The target is the FlgN protein from Sulfobacillus.

Target sequence: MTAKKFPQVLRDLEELERITEKKIQAVLGRKSAELVDLLQEQIDPMYRINAEIFEIAAMTEEERAELASHITRWANREEYLGNLLEEHLGYIAYLKALVGIKPDQRTGLDIGV

Starting minibinder: MRERLERLRREAAELHESQLRRLEALFRSGLVSEELERAFSRILAIAYRNFIDIIDAILDEEFDEED

The two are predicted to dock like this:
């Protein structure tokens, strides 16, 4: 309803984009303590976005298009982060499987693979 | 550290559930395009998955400098 809701939503999305970039760098640098702090930092803007979801319906088409642009950028960076995580986690799981730990238990082998 | 991470996991799960409910209500209202709803749904799902995956990786010590 008020004109001030669009700037607030935009600011929250920009904050989330910045947090995602920092998470990417912390994953690449293997900085677990920094990652925990970033996860904590992400909570408040995510709560604000959740509270603001219905305000999007009251925005102009131009405002919604700008939000969609930010949402898409954020999604692309989070997807990149997810790929980094998958590579890192998949590599560790693969190494554990080579030494015969849990992931290749006899039960899994008995299903016919 | 474990207690902090478990609290973050619970907060994220509760937030994600609330986000899905509110987004579904917005979409059913017919006030926004399917395209915008899909974009929001996509990012909320990806962000939640990454959030949980990071917690799990830290609890499994996969970011330690030894590896």
């Amino acid at each position: 309803m008020t004109a001030k809701k669009f700037p607030q939503v935009l600011r929250d999305l920009e904050e989330l984009e910045r947090i995602t970039e920092k998470k990417i760098q912390a994953v690449l640098g293997r900085k677990s303590a920094e990652l925990v702090d970033l996860l904590q930092e992400q909570i408040d803007p995510m709560y604000r976005i959740n509270a603001e979801i219905f305000e999007i319906a009251a925005m102009t088409e131009e405002e919604r298009a700008e939000l969609a642009s930010h949402i898409t950028r954020w999604a692309n960076r989070e997807e990149y982060l997810g790929n980094l995580l998958e590579e890192h986690l998949g590599y560790i799981a693969y190494l554990k499987a080579l030494v015969g730990i849990k992931p290749d238990q006899r039960t899994g082998l008995d299903i016919g693979v | 550290m474990r207690e902090r991470l478990e609290r973050l996991r619970r907060e994220a799960a509760e937030l994600h559930e609330s986000q899905l409910r509110r987004l579904e209500a917005l979409f059913r209202s017919g006030l926004v395009s399917e395209e915008l709803e899909r974009a929001f749904s996509r990012i909320l799902a990806i962000a939640y998955r990454n959030f949980i995956d990071i917690i799990d990786a830290i609890l499994d010590e996969e970011f330690d400098e030894e590896d």

None of these binders has been made or tested, so every structure and every effect on binding is a computed prediction.

## Variant 1

Three substitutions in the starting binder, Ile43→Ala, Phe51→Tyr and Asp67→Asn, are together predicted to improve binding. On the binder's second helix, Ala43 keeps target Trp74 and Ala75 while releasing Ile71 and Glu78, and binder Ala47 now reaches that tryptophan. Tyr51 adds a hydrogen bond to the backbone of target Leu39, which phenylalanine, lacking a hydroxyl, cannot offer. Position 67 stays free of lasting contacts, so a closer fit or the new bond is the likelier cause. This variant becomes the incumbent, the design on which further substitutions are made.

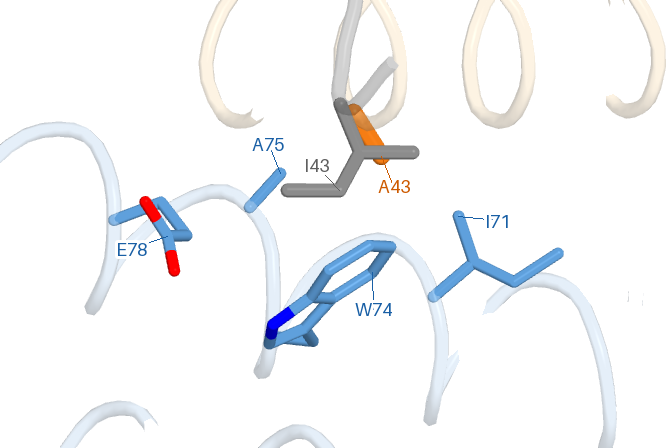
Ile43→Ala, with the old side chain in gray, the new one in orange, and target Ile71, Trp74, Ala75 and Glu78 in blue. The close-ups each come from a single predicted structure, whose polar contacts are dashed; only those that persist from model to model count as bonds in the text.

## Variant 2

Arg22→Lys, Leu31→Ala and Phe63→Leu leave predicted binding about the same. Lys22, on the first helix, lies against target Asn50, Ile53 and Phe54 as arginine does, and loop residue Ala31 still meets target Ala57. In the binder's tail, Leu63 gives up target Val27, Leu35 and His88, while Asp64 gains a salt bridge to target Lys96. These changes may cancel or simply matter little. The incumbent stays.

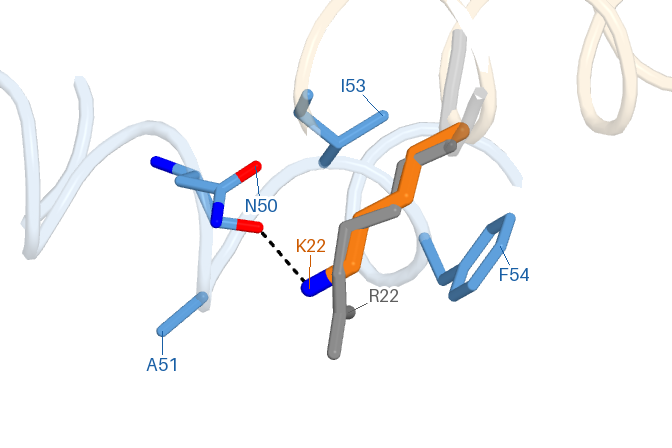
Arg22→Lys beside target Asn50, Ile53 and Phe54.

## Variant 3

With Arg4→Val, Leu23→Asn, Ala25→Tyr and Leu36→Ile, the modelled interface deteriorates sharply. Val4 loses arginine's salt bridge to target Asp37 and its contact with Val36. Asn23 still only grazes target Ile53, Tyr25 stays on target Phe54, and Ile36 adds target Ile56. The lost charge pair is a plausible cause, though asparagine's weak preference for helices could contribute. Nothing is kept.

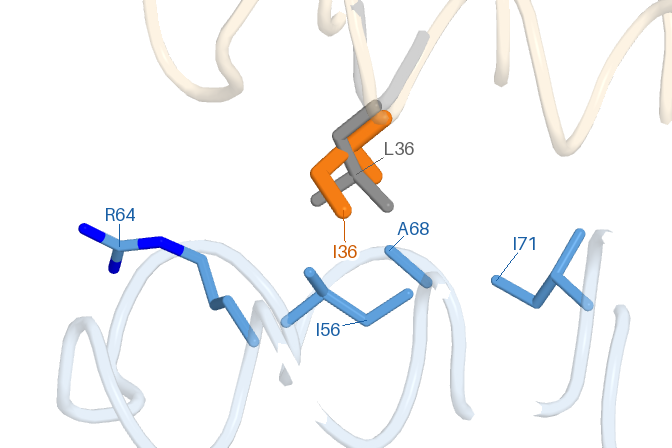
Leu36→Ile among target Ile56, Arg64, Ala68 and Ile71.

## Variant 4

Glu11→Arg, Leu15→Ile and Asp60→Arg make no appreciable difference to predicted binding. Binder position 11 rests against target Ile43 with either charge, suggesting that the side chain's carbon stem makes the contact. Ile15 trades target Asn50 for Ile43 while retaining Met46 and Tyr47, and Arg60 merely brushes target Leu89. The incumbent is unchanged.

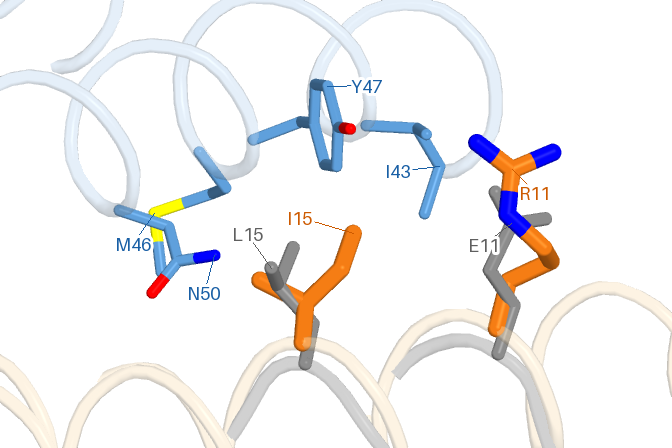
Leu15→Ile and Glu11→Arg along target Ile43, Met46, Tyr47 and Asn50.

## Variant 5

The combination of Ala25→Lys, Asn50→His and Phe63→Lys is predicted to impair binding and is set aside. On the second helix, His50 preserves hydrogen bonding to target Glu78 but sits against Gly82 instead of Leu81 and Leu85. Lys25 remains on target Phe54, and Lys63 disengages. Since position 63 also disengages in variant 2 without penalty, a poorer fit of the histidine ring is a reasonable suspect.

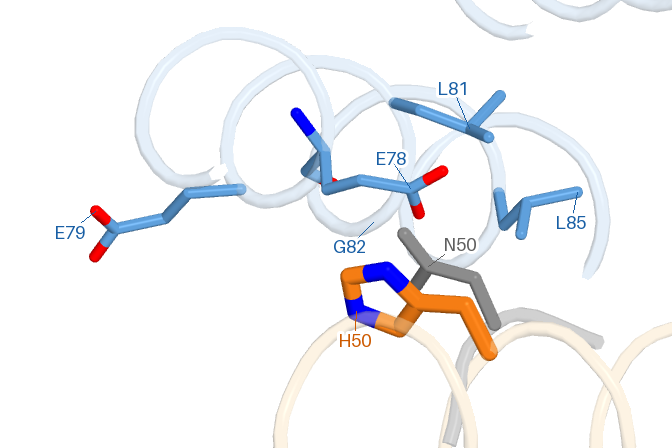
Binder Asn50→His near target Glu78, Leu81, Gly82 and Leu85.

## Variant 6

A binder carrying Leu15→Ile, Gln19→Ala, Leu31→Ala and Leu36→Phe is predicted to bind better. Early in the second helix, Phe36 keeps target Arg64 and Ala68 and extends to Ile56 and Ile71, a hydrophobic surface suited to a broad ring. Ala19 drops glutamine's hydrogen bond to the backbone of target Met46, but its own backbone still bonds to target Asn50.

Ile15 and Ala31 repeat the contacts they make in earlier neutral variants, which points toward Phe36 or Ala19 without isolating either. All four substitutions enter the new incumbent.

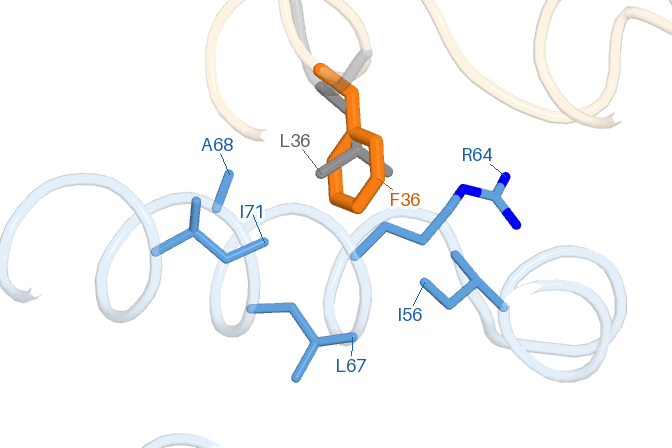
Leu36→Phe among target Ile56, Arg64, Ala68 and Ile71.

## Variant 7

Glu11→Leu, Ile15→Ala, Leu26→Trp and Glu65→Gln are predicted to impair binding. Leu11 stays on target Ile43, but short Ala15 no longer reaches that residue or Met46. Trp26 exchanges target Ile56 and Ala57 for Met59, and Gln65 loses the tail's salt bridge to target Arg30. Poorer hydrophobic packing along the first helix may explain the result. The incumbent stands.

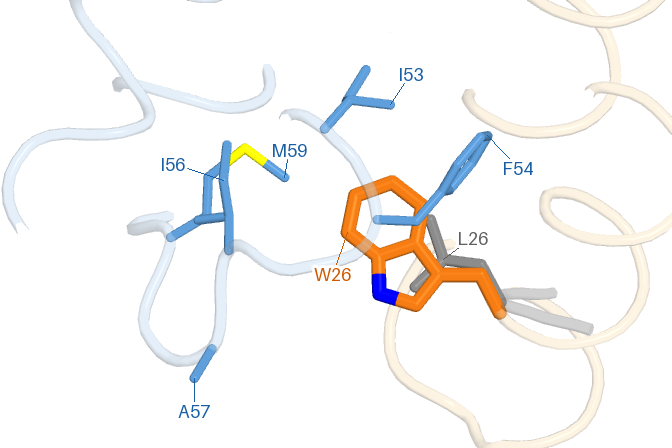
Leu26→Trp with target Ile53, Phe54, Ile56, Ala57 and Met59.

## Variant 8

After Ala43→Gly, Glu62→Ile and Phe63→Trp, predicted binding is essentially level. Gly43 only skims target Trp74 and Ala75, suggesting that this site needs little side chain. In the tail, Ile62 adds target Ile92, while Trp63 keeps target Val27 and exchanges Ser32, Leu35 and Leu85 for Arg30. The added hydrophobic bulk brings no evident benefit, and the incumbent remains.

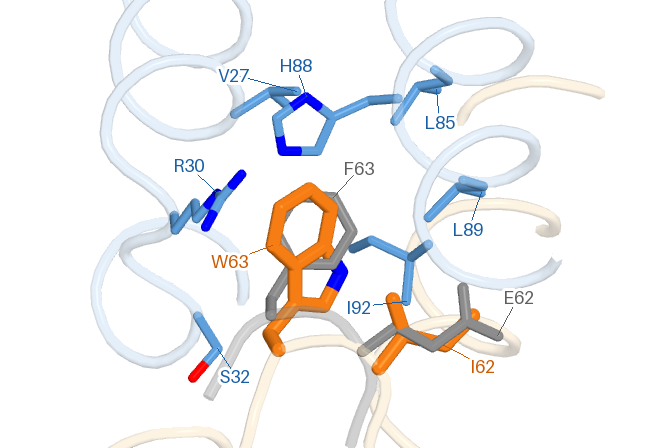
Phe63→Trp and Glu62→Ile near target Val27, Arg30, Leu89 and Ile92.

## Variant 9

Ser18→Glu, Arg22→Ser, Val32→Gly and Ala43→Leu give a variant that is predicted to bind worse. Glu18 and Ser22 both forfeit hydrogen bonds to target Asn50, and Ser22 also falls short of Phe54. Gly32 loses only faint loop contacts, while Leu43 reaches target Ile71. The weakened polar network is one likely cost, and renewed bulk at binder position 43 could be another. None is retained.

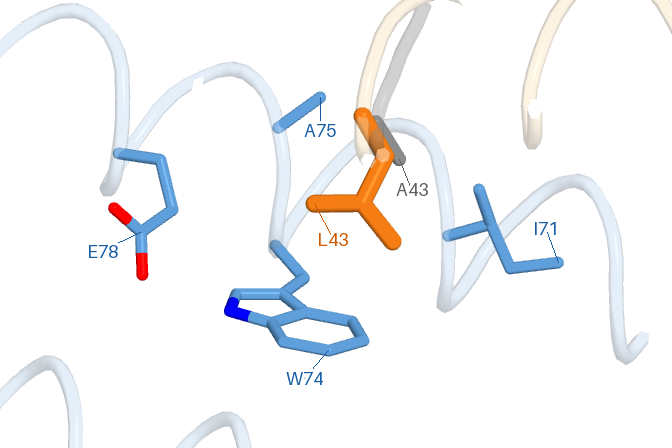
Ala43→Leu facing target Ile71, Trp74, Ala75 and Glu78.

## Variant 10

Together, Leu5→Asp, Phe40→Tyr, Arg42→Gln and Ile58→Thr are predicted to impair binding severely. Charged Asp5 abandons hydrophobic target Val36, and neighbouring binder Arg4 loses its salt bridge to target Asp37. Neutral Gln42 keeps neither the salt bridge to target Glu79 nor the hydrogen bond to Asn76. Tyr40 swaps target Ile49 for Ile53, and Thr58 adds target Ser32 and Leu35. Loosening both helices at once probably outweighs those additions. The incumbent holds.

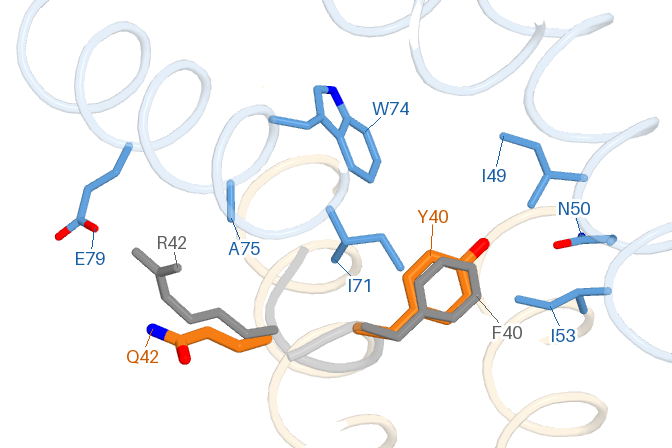
Phe40→Tyr and Arg42→Gln with target Ile49, Ile53, Ile71 and Glu79.

## Variant 11

Arg22→Lys, Asp60→Ala, Glu65→Ala and Asn67→Tyr have little net effect on modelled binding. Lys22 preserves the hydrogen bond to the backbone of target Asn50 and still covers Ile53 and Phe54. Ala60 brushes target Lys96, and Tyr67 finds no stable partner. Ala65 loses the salt bridge to target Arg30, so that pairing appears dispensable. The incumbent carries on.

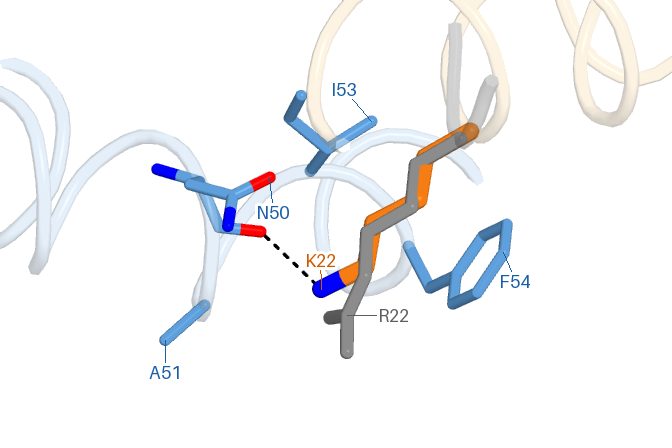
Arg22→Lys next to target Asn50, Ala51, Ile53 and Phe54.

## Variant 12

When Ile15→Leu, Phe36→Leu, Phe40→Leu and Tyr51→Phe are combined, the modelled interface deteriorates. Three of these restore starting residues. Leu36 lets go of target Ile56 and Ile71, and Phe51 cannot hydrogen-bond to target Leu39. Leu15 loses target Met46, Leu40 trades target Ile49 for Ile56, and binder positions 18, 19 and 22 lose their bonds to target Asn50. The result fits a role for Phe36 and Tyr51 without proving it, and the incumbent keeps both.

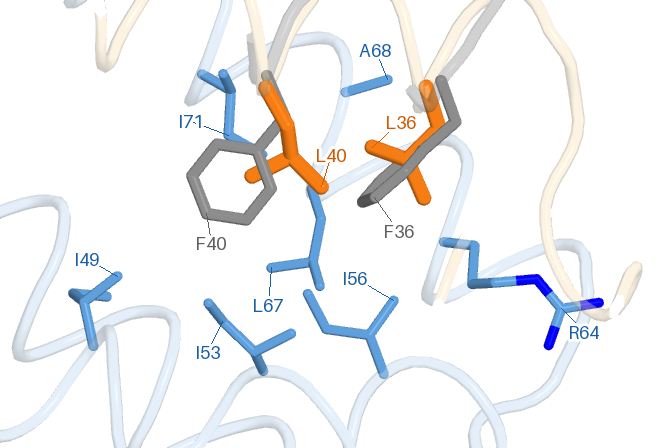
Phe36→Leu and Phe40→Leu among target Ile49, Ile56, Arg64, Ala68 and Ile71.

## Variant 13

Four second-helix substitutions, Phe40→Ile, Ala43→Met, Ile46→Val and Ile55→Met, are predicted to impair binding. Val46 still meets target Glu78 and Glu79, and Met55 still meets target Leu39, but Ile40 loses target Ile49. Met43 gains target Ile71 as binder Phe36 loses it, suggesting that a large residue at 43 interferes with how its neighbours sit. The variant is dropped.

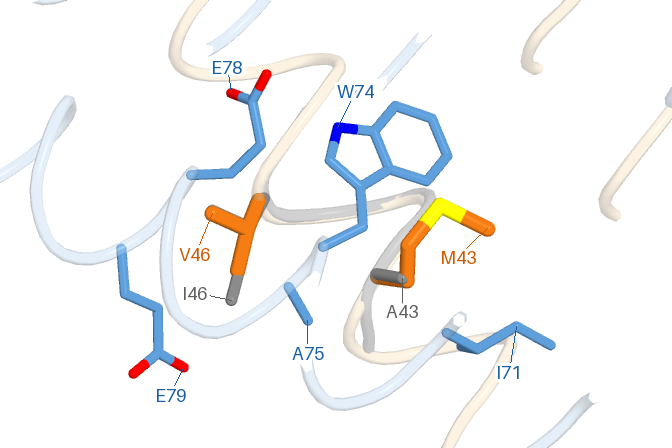
Ala43→Met and Ile46→Val beside target Ile71, Trp74, Ala75, Glu78 and Glu79.

## Variant 14

With Arg4→Tyr, Asn50→Pro, Tyr51→Met and Glu61→Leu, the binder is predicted to bind far worse. Pro50 loses hydrogen bonding to target Glu78 and, having no backbone amide hydrogen, probably distorts the second helix. Met51 gives up the bond to target Leu39. Tyr4 replaces the salt bridge to target Asp37 with a hydrogen bond to Gln40, and Leu61 picks up target Lys96. Several losses could share the blame, and the incumbent stays.

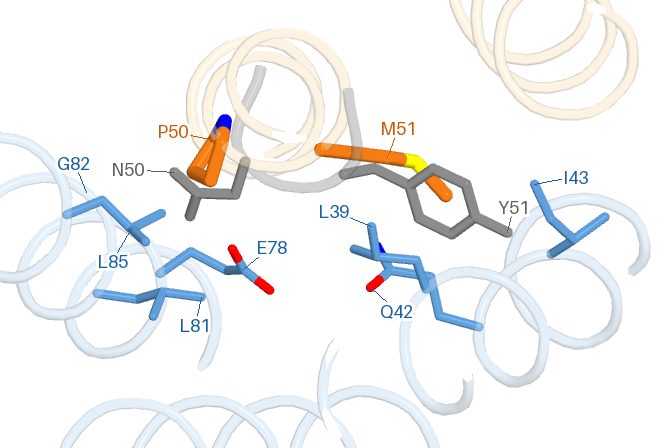
Binder Tyr51→Met and Asn50→Pro with target Leu39, Gln42, Glu78 and Leu81.

## Variant 15

Arg22→Lys, Asp60→Arg and Glu61→Gly leave the modelled interface about as favorable as before. Lysine again maintains the bond to the backbone of target Asn50 and the contacts with Ile53 and Phe54, so either long, basic side chain seems adequate. Where the second helix meets the tail, Arg60 and Gly61 only graze target Lys96. None is carried forward.

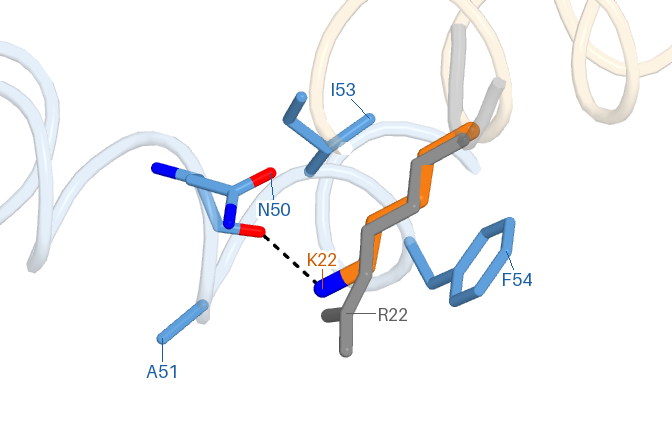
Arg22→Lys alongside target Asn50, Ile53 and Phe54.

## Variant 16

Glu11→Leu, Ala39→Gln, Phe40→Gly and Phe63→Ile produce no clear change in predicted binding, so the incumbent remains. Leu11 skims target Ile43, Gln39 lightly meets target Ala68, Ile71 and Thr72, and Ile63 comes free. Gly40 loses target Ile49 and scarcely reaches Ile71. A new salt bridge from binder Asp60 to target Lys96 may compensate, but the contacts do not really explain why removing the ring at 40 is tolerated.

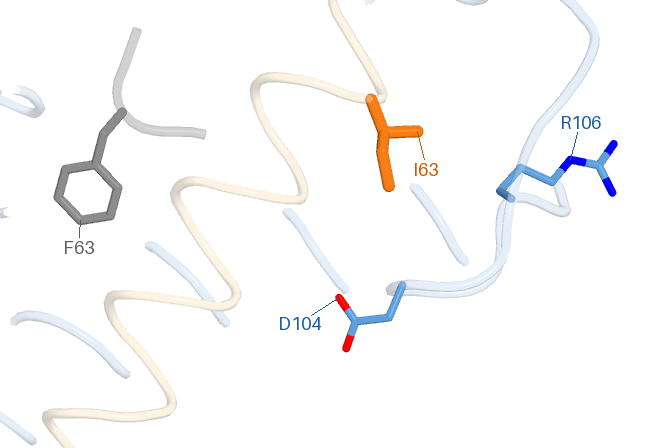
Phe63→Ile, with the old binder laid onto the new pose and target Asp104 and Arg106 drawn.

## Variant 17

Under Ile54→Val, Phe63→Tyr and Glu65→Ala, predicted binding holds steady. Val54, one carbon smaller than isoleucine, still nestles among target Leu35, Leu39 and Leu85. Tyr63 leaves the surface around target Val27, and Ala65 cannot pair with target Arg30. Once more, tail contacts appear to contribute little. The incumbent is retained.

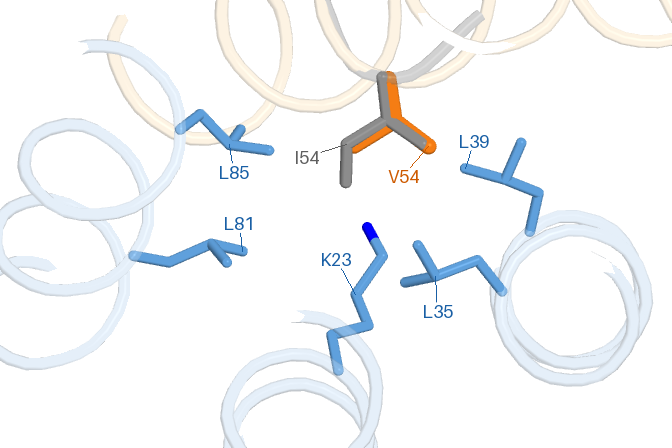
Ile54→Val among target Leu35, Leu39, Leu81 and Leu85.

## Variant 18

Ala19→Trp, Tyr51→Val and Phe63→Ser are predicted to impair binding and are not kept. Trp19 gains target Met46, Ile49 and Ile53, but binder Phe40 loses target Ile49 and binder Phe36 loses target Ile71, so the large ring may displace existing packing. Val51 lacks tyrosine's hydrogen bond and hardly reaches target Leu39 and Gln42. Either substitution is a likelier cause than Ser63, whose detachment resembles that in neutral variants.

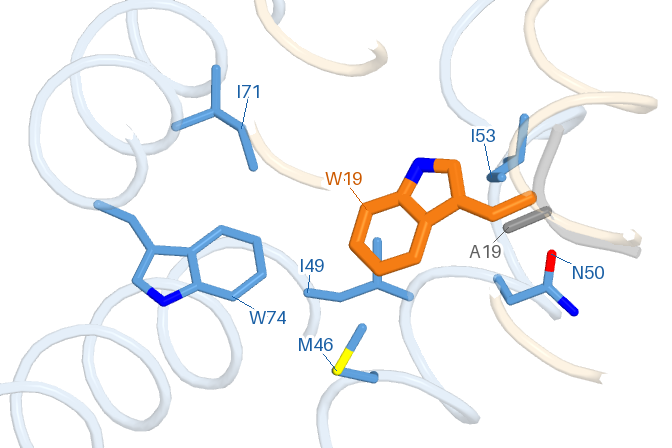
Ala19→Trp near target Met46, Ile49, Asn50 and Ile53.

## Variant 19

With Ala19→Lys, Tyr51→Leu, Ala57→Gly and Glu65→Lys, the modelled interface deteriorates. Leu51 still touches target Leu39 but loses the hydrogen bond and the contact with Gln42. Gly57 withdraws from target Leu89 and may loosen the helix end. Lys19 adds packing against target Asn50, and Lys65 leaves target Arg30. The missing tyrosine is again a plausible cost, and the incumbent stands.

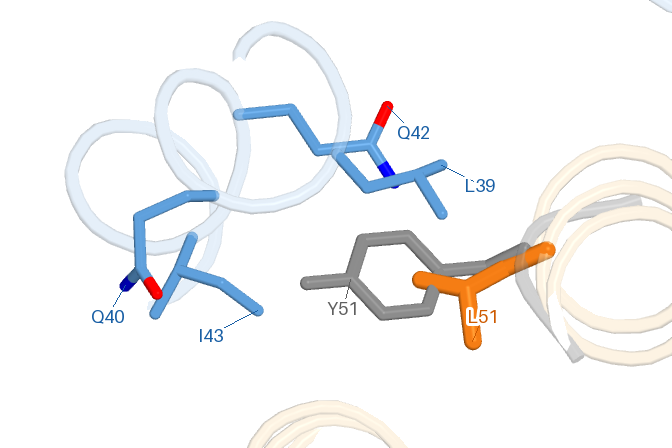
Tyr51→Leu beside target Leu39, Gln40, Gln42 and Ile43.

## The resulting design

Variant 6 is predicted to be the best overall. It carries Ile43→Ala, Phe51→Tyr and Asp67→Asn from variant 1, plus Leu15→Ile, Gln19→Ala, Leu31→Ala and Leu36→Phe.

Final sequence: MRERLERLRREAAEIHESALRRLEALFRSGAVSEEFERAFSRALAIAYRNYIDIIDAILDEEFDEEN

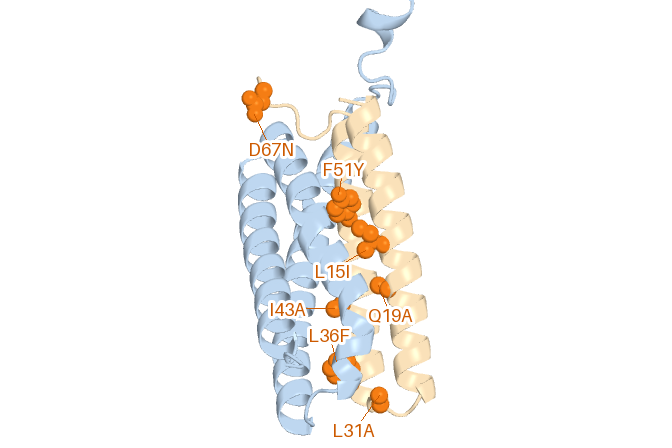
The whole final complex, with the target in pale blue, the binder in pale orange and side chains that differ from the start as orange spheres.

## What the target wants

The predictions favor two helices that present a long hydrophobic face with well-placed polar groups. Every variant changes several residues, so each preference is an inference.

On the binder's first helix, they favor Arg4 opposite target Asp37, and medium-sized hydrophobic residues at 5, 8, 15 and 26 along the target surface from Val36 to Ala57. Binder Ser18 and a long basic residue at 22, arginine or lysine, supply hydrogen bonds to target Asn50.

On the second helix, they favor Phe36 between target Ile56 and Ile71, Arg42 paired with target Glu79, and a small residue at 43 facing target Trp74 and Ala75. Binder Asn50 bonds to target Glu78, and a branched hydrophobic residue at 54 suits the target's leucines. Binder Tyr51 combines packing with a bond to the backbone of target Leu39, and every variant that replaces it is predicted to bind worse.

The predictions disfavor variants that remove the salt bridges at binder positions 4 or 42, put a charge at 5, add bulk at 19 or 43, shrink Phe36, or place histidine or proline at 50. The tail from position 60 onward appears tolerant, and the ring at 40 is not always needed, so a contact seen in the model is not necessarily one that predicted binding depends on.